# Variants of a minibinder against a GntR family transcriptional regulator

The target was a GntR family transcriptional regulator from Aeromonadales.

Target sequence: MLKDIVYRRIKESIINGKFPMGSKLSETFLEQVLDANKAPIRDALKRLQAEGLVVRKPKSGTYVFSMESKSLNNLLDFRYTIESRACKLAFDKSQEQLYLELAGILDRMQFATENNNIQEYLTLDSEFHMTMVSLCDNRYYIDSFKLISAIMDTVRNFLGSNDSHLQRSFSQHSKMVDALKHKDINELLNILQGHILPEFGSYWMISNLQNKLHCP

Starting binder sequence: GKEELFRLLVQILKLLVDFQDDEDKRRVQALAEQFEAVYAGLDPDDPEVANMMHQFQGGTRLVARR

Folding the sequences together gives this model.
Amino acid sequence: MLKDIVYRRIKESIINGKFPMGSKLSETFLEQVLDANKAPIRDALKRLQAEGLVVRKPKSGTYVFSMESKSLNNLLDFRYTIESRACKLAFDKSQEQLYLELAGILDRMQFATENNNIQEYLTLDSEFHMTMVSLCDNRYYIDSFKLISAIMDTVRNFLGSNDSHLQRSFSQHSKMVDALKHKDINELLNILQGHILPEFGSYWMISNLQNKLHCP
Amino acid sequence: GKEELFRLLVQILKLLVDFQDDEDKRRVQALAEQFEAVYAGLDPDDPEVANMMHQFQGGTRLVARR
């Protein structure tokens, strides 16, 4: 199996929780589950370590990353900093393009919500935020946000989502698009703050996630 | 004991890579029952046993979502 395929399969398995946070990923285990050889596995684990998705513990092995409450809060603060600034840059570059792209994604999110398709909704949620960042036309923001998104998706999948979380999330996304329609970037960024940061009532606070993250 | 638990875990996770239909779901559920039966006879504080249970719980969450 080509090393790029092995990397993507391990990464996807981490993000979707098949290889849960904090679990040990031995080479023997990965060889058997993926039907892959040790060399591409070692290469994939080096890439994942550089991205923060696995941690090598000397003399103990390689583990999927784990997330503590303080680390999550630090990451969410950094996410808001990157995303809010990228959104402002994208708005200044072309408010119309930002609105049209996000409104299109919102329409698909609405359809997913109406059909109770939680997995499709979460995929579109990630697409919404990535599109917002991508339109800033600065690859350092984009590349940094890709790393943040992988970690956030992993933690969200570990902690779970429900219909009430989706309805609240959809309402927030709708209000962000409405703020864009009225060219109100400050209102958009205020809604985004409450969407991301726990101290402003985001999913990350409401779901009581910090208690779950202390489990080794 | 632990080798049987590992073998069952690998079988479950391999099915989840190519998970396609209700027959695969039933196969995973049957293997999950075997996994739990073997686990019940092992030391839950053994680090290898604890890690395999952790991975099993991750896999069963994926089945529940489908």

All structures were predicted, and every effect on binding was computed from them rather than measured.

## H54W

H54W, in binder helix 3, was predicted to stabilize the complex. Like histidine, tryptophan lay against target P20 and S23 and hydrogen-bonded to the M21 backbone, but it also reached F158 and L213. The larger ring probably buried more nonpolar surface without sacrificing the polar contact. This variant became the template, the design on which further replacements were made and judged.

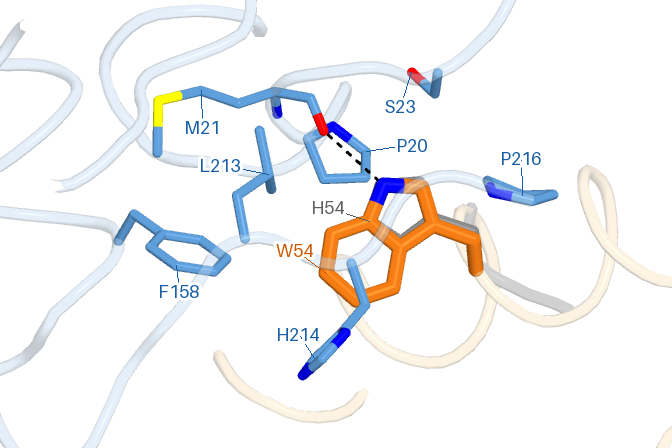
H54W near target P20, M21, S23, F158 and L213, with the old side chain gray, the new one orange and target residues blue. In every panel, a dashed line is a polar contact in that particular model; the text counts only contacts that most of the models share.

## K14W

The helix 1 replacement K14W was predicted to destabilize the complex severely. Lysine had rested on target V33 and formed a salt bridge with D35, whereas the variant could not be placed reliably. A bulky, rigid ring may fit poorly where a flexible, charged chain had been. The template kept K14.

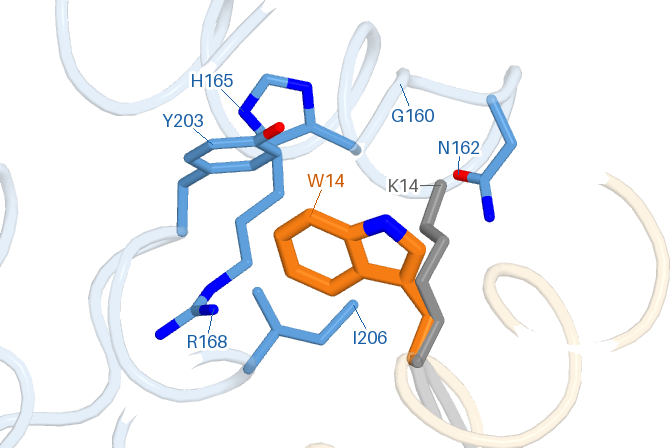
K14W, with the old binder overlaid on the new pose, near target G160, N162, H165, R168, Y203 and I206.

## L62W

A large stabilization was predicted for L62W, in helix 3. Both side chains contacted target N16 and K18, so the gain involved no new partners. The broad indole plausibly covered the asparagine amide and the lysine's aliphatic stem more fully. W62 joined W54 in the template.

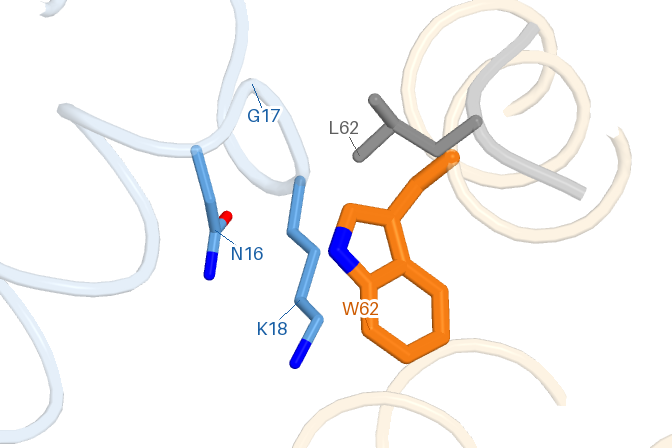
L62W beside target N16, G17 and K18.

## G59Y

G59Y, in helix 3, strongly destabilized the modelled complex and was dropped. Glycine had only grazed target K18, and with tyrosine the binding arrangement became uncertain. The helix may pass too close to the target here to admit a large ring.

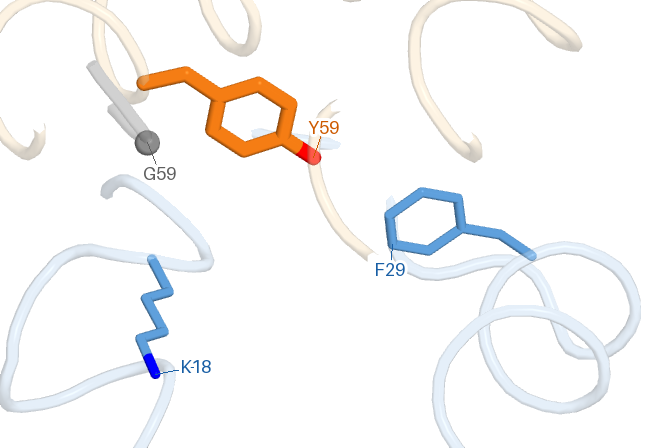
G59Y with target K18 and F29.

## V10D

V10D, in helix 1, was predicted to make the complex much less stable. Valine had nestled against target Q32 and V33, while the aspartate variant yielded no dependable placement. Burying a carboxylate on this largely nonpolar patch would probably cost it water without supplying a compensating partner. V10 was retained.

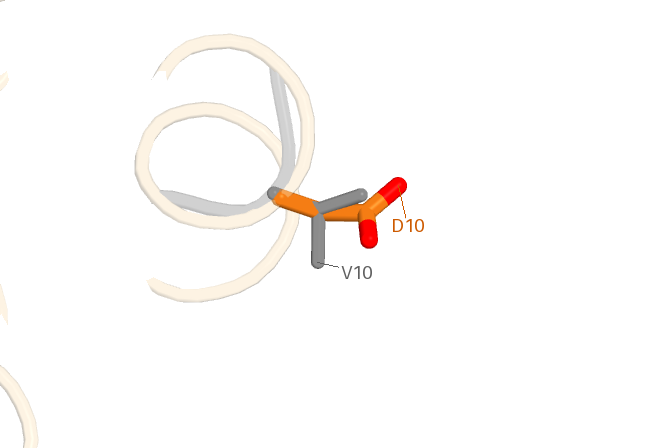
V10D, with the old binder overlaid on the new pose and no target residue near enough to draw.

## R66H

R66H, at the binder's C-terminal loop position, left predicted stability essentially unchanged. Arginine had brushed target Q119, and histidine made no persistent contact, suggesting that this position contributed little. The template kept R66.

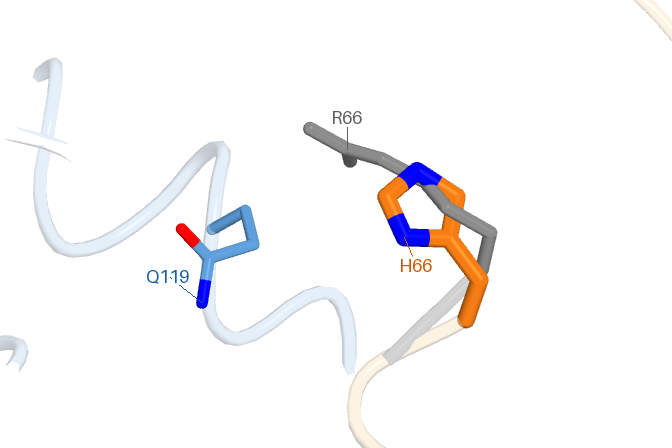
R66H with target Q119.

## V10E

For V10E, in helix 1, the prediction was a large destabilization. Glutamate contacted target F29 and Q32 instead of Q32 and V33. Across the interface, binder N51 gained a hydrogen bond to the target G22 backbone but stopped packing against K24, and binder Q55 lost its bond to the target K24 backbone. Both acidic replacements thus fared badly despite their different lengths, pointing to charge as the likely problem. V10 stayed.

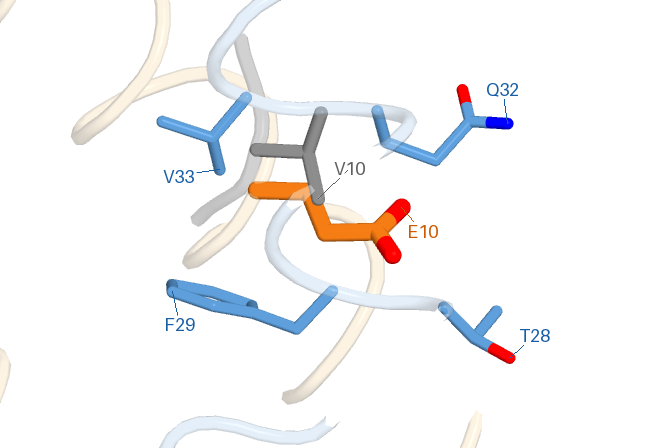
V10E among target T28, F29, Q32 and V33.

## L16K

L16K, in helix 1, was predicted to destabilize the complex greatly and was not adopted. Lysine preserved both the packing against target K18 and the main-chain hydrogen bond to it, while binder F6 replaced K14 against target Q32. These small shifts did not explain the loss, although repulsion between the new lysine and target K18 may have contributed.

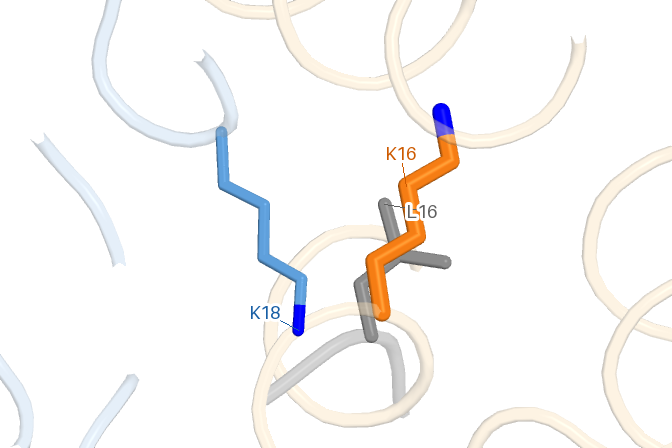
L16K beside target K18.

## N51Q

Predicted stability was about the same with N51Q, in helix 3. The longer amide kept the hydrogen bond to the target K24 backbone, added one to that of G22, and shifted its packing from K24 to S23. The extra bond may merely have replaced one with water. N51 remained in the template.

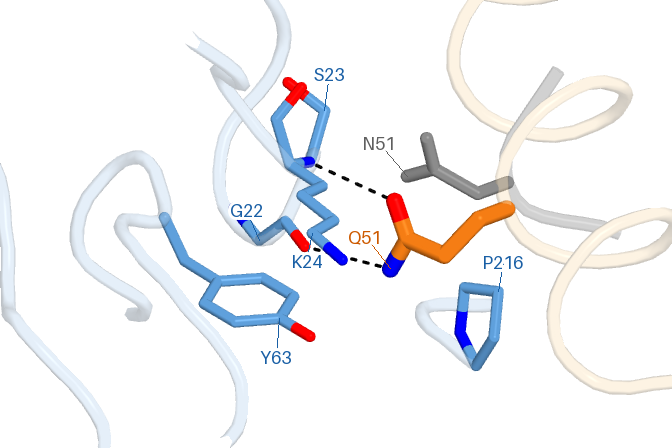
N51Q near target G22, S23 and K24.

## R65T

R65T, late in helix 3, was predicted neither to stabilize nor to destabilize the complex appreciably. Arginine's hydrogen bond to the target N157 backbone disappeared, leaving threonine in marginal contact with Q119. That bond therefore appeared dispensable, but the replacement offered no gain and was not carried forward.

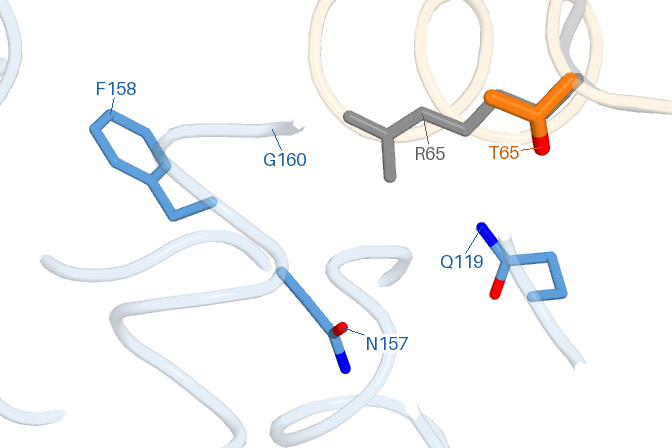
R65T with target Q119, N157, F158 and G160.

## V17E

The helix 1 replacement V17E had little effect on computed stability. Valine's packing against target V33 and L34 gave way to salt bridges with target R9 and K18. Meanwhile, binder D18 lost its own bridge to R9, binder L16 lost its hydrogen bond to K18, and binder F6 replaced K14 against target Q32. Gains and losses seemingly cancelled, and V17 was kept.

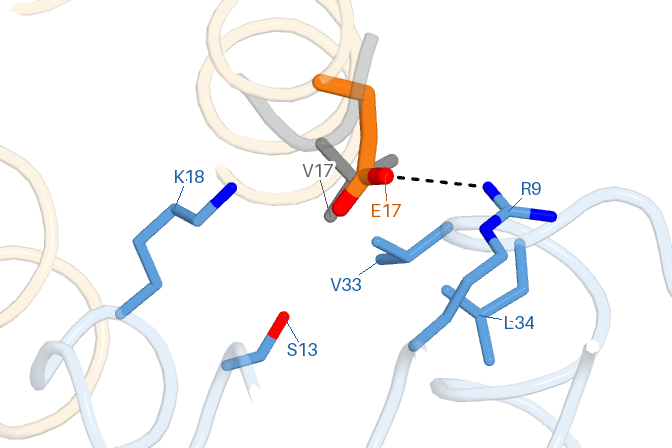
V17E among target R9, K18, V33 and L34.

## W62F

W62F, in helix 3, was predicted to destabilize the complex. Phenylalanine still lay against target N16 and K18, as leucine and tryptophan had. Since both smaller residues were inferior, the extent of the indole probably mattered more than aromaticity alone. The template retained W62.

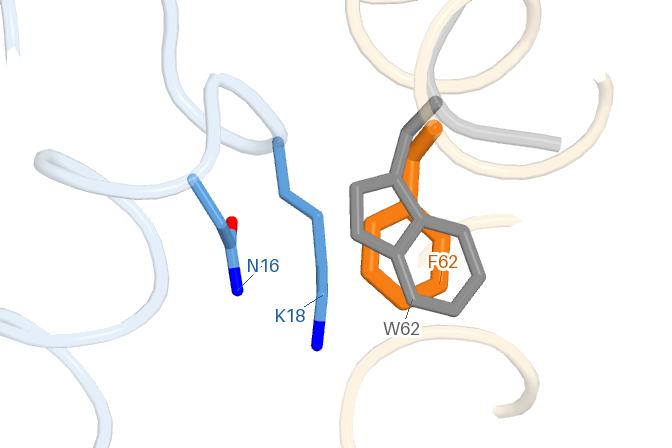
W62F beside target N16 and K18.

## V17Y

A less stable complex was predicted for V17Y, in helix 1. Tyrosine maintained contact with target V33 and L34 and added a hydrogen bond to S13. However, binder D18 lost its salt bridge to target R9, and binder F6 again replaced K14 against target Q32. Unlike glutamate, tyrosine supplied no substitute ion pair, which may account for the difference. It was not adopted.

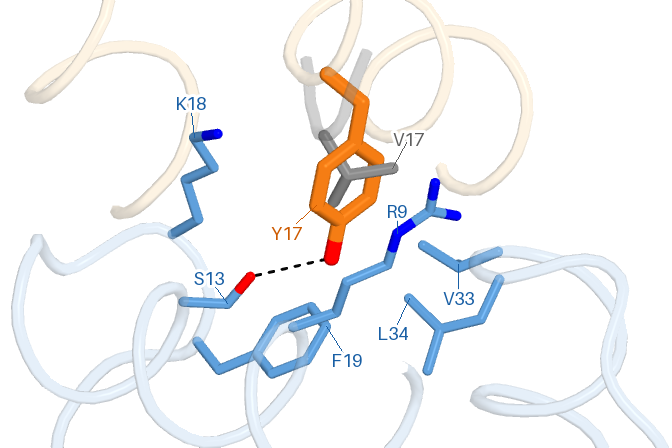
V17Y among target R9, S13, V33 and L34.

## R65V

R65V, in helix 3, destabilized the modelled complex, so R65 stayed. Like threonine, valine gave up the bond to the target N157 backbone and only skimmed Q119. The contacts therefore did not explain why threonine alone was tolerated; a polar side chain may simply suit this position better.

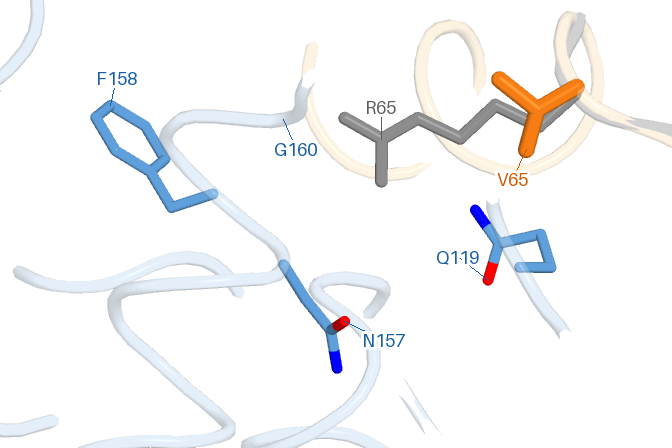
R65V with target Q119, N157, F158 and G160.

## L16Q

L16Q, in helix 1, was predicted to destabilize the complex sharply. Leucine's contacts with target K18 vanished, and glutamine found no lasting partner. Binder R65 gained a hydrogen bond to the target N16 backbone, but binder K14 and W54 lost contact with target Q32 and P216, respectively. Together with L16K, this suggested a need for nonpolar packing against the stem of K18. The template kept L16.

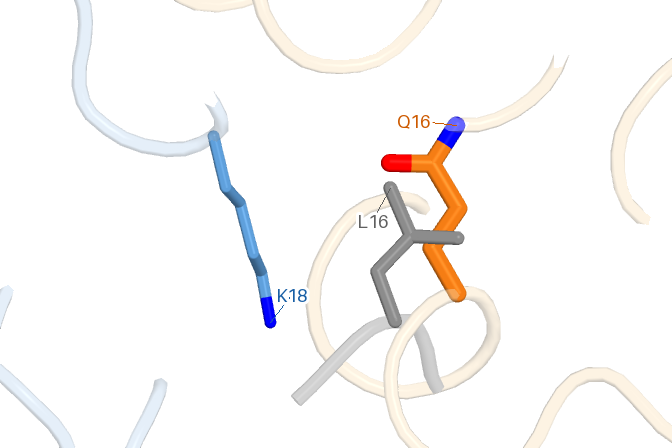
L16Q with target K18.

## K14R

No appreciable change in stability was predicted for K14R, in helix 1. Arginine stayed against target Q32 and V33, exchanging the D35 salt bridge for a hydrogen bond to the Q32 backbone. The bridge thus seemed replaceable, making tryptophan's shape a likelier cause of the earlier loss. K14 was retained.

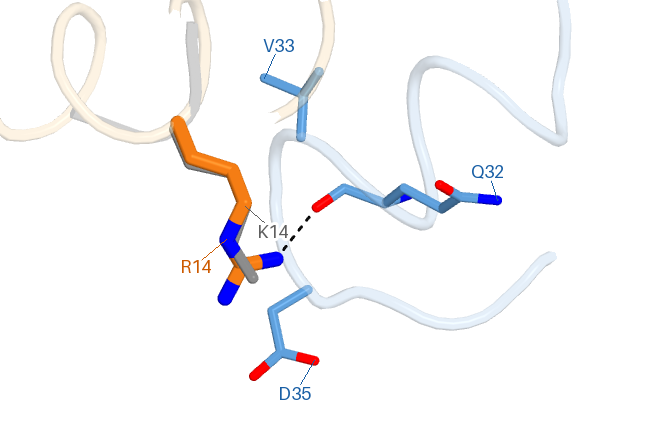
K14R near target Q32, V33 and D35.

## Q55L

Q55L, in helix 3, was predicted to stabilize the complex and entered the template. Leucine forfeited the hydrogen bond to the target K24 backbone, kept the contacts with S23 and F29, and added F19. Nonpolar packing against the two phenylalanines apparently outweighed the lost bond.

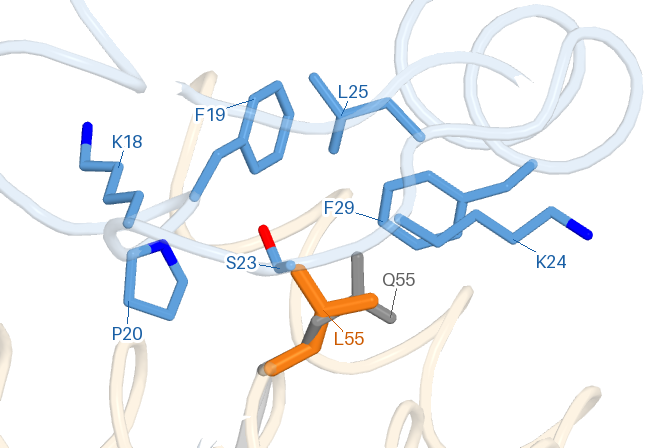
Q55L among target F19, S23, K24 and F29.

## H54W + Q55L + L62W

The best design carried H54W + Q55L + L62W and was predicted to form a far more stable complex than the starting binder, with a confidently modelled interface.

Final binder sequence: GKEELFRLLVQILKLLVDFQDDEDKRRVQALAEQFEAVYAGLDPDDPEVANMMWLFQGGTRWVARR

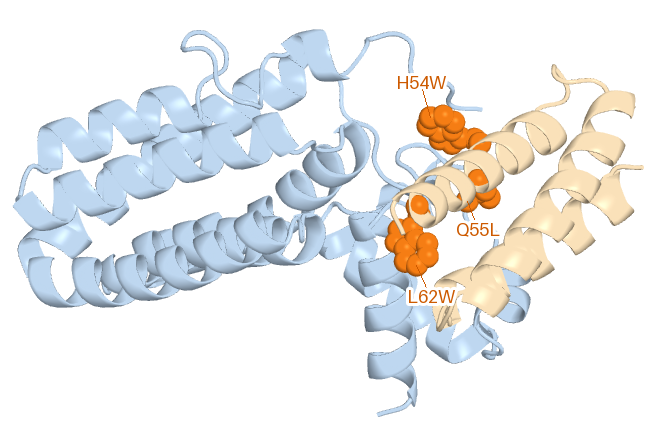
The whole final complex, with the target pale blue, the binder pale orange and the side chains from H54W + Q55L + L62W as orange spheres.

The predictions favored a largely nonpolar interface built from two binder helices. On helix 1, F6, L9, V10, L13 and V17 covered the target patch around F29, V33 and L34, while L16 lay against target K18. On helix 3, they favored tryptophan at 54 against target P20 and F158, leucine at 55 against target F19 and F29, and tryptophan at 62 against target N16 and K18.

Polar contacts were more interchangeable: the binder tolerated lysine or arginine at 14, glutamate in place of valine at 17, either amide at 51, arginine or threonine at 65, and arginine or histidine at 66. The predictions argued most strongly against acids at 10, tryptophan at 14, lysine or glutamine at 16, and tyrosine in place of G59, and less strongly against tyrosine at 17, phenylalanine at 62 and valine at 65.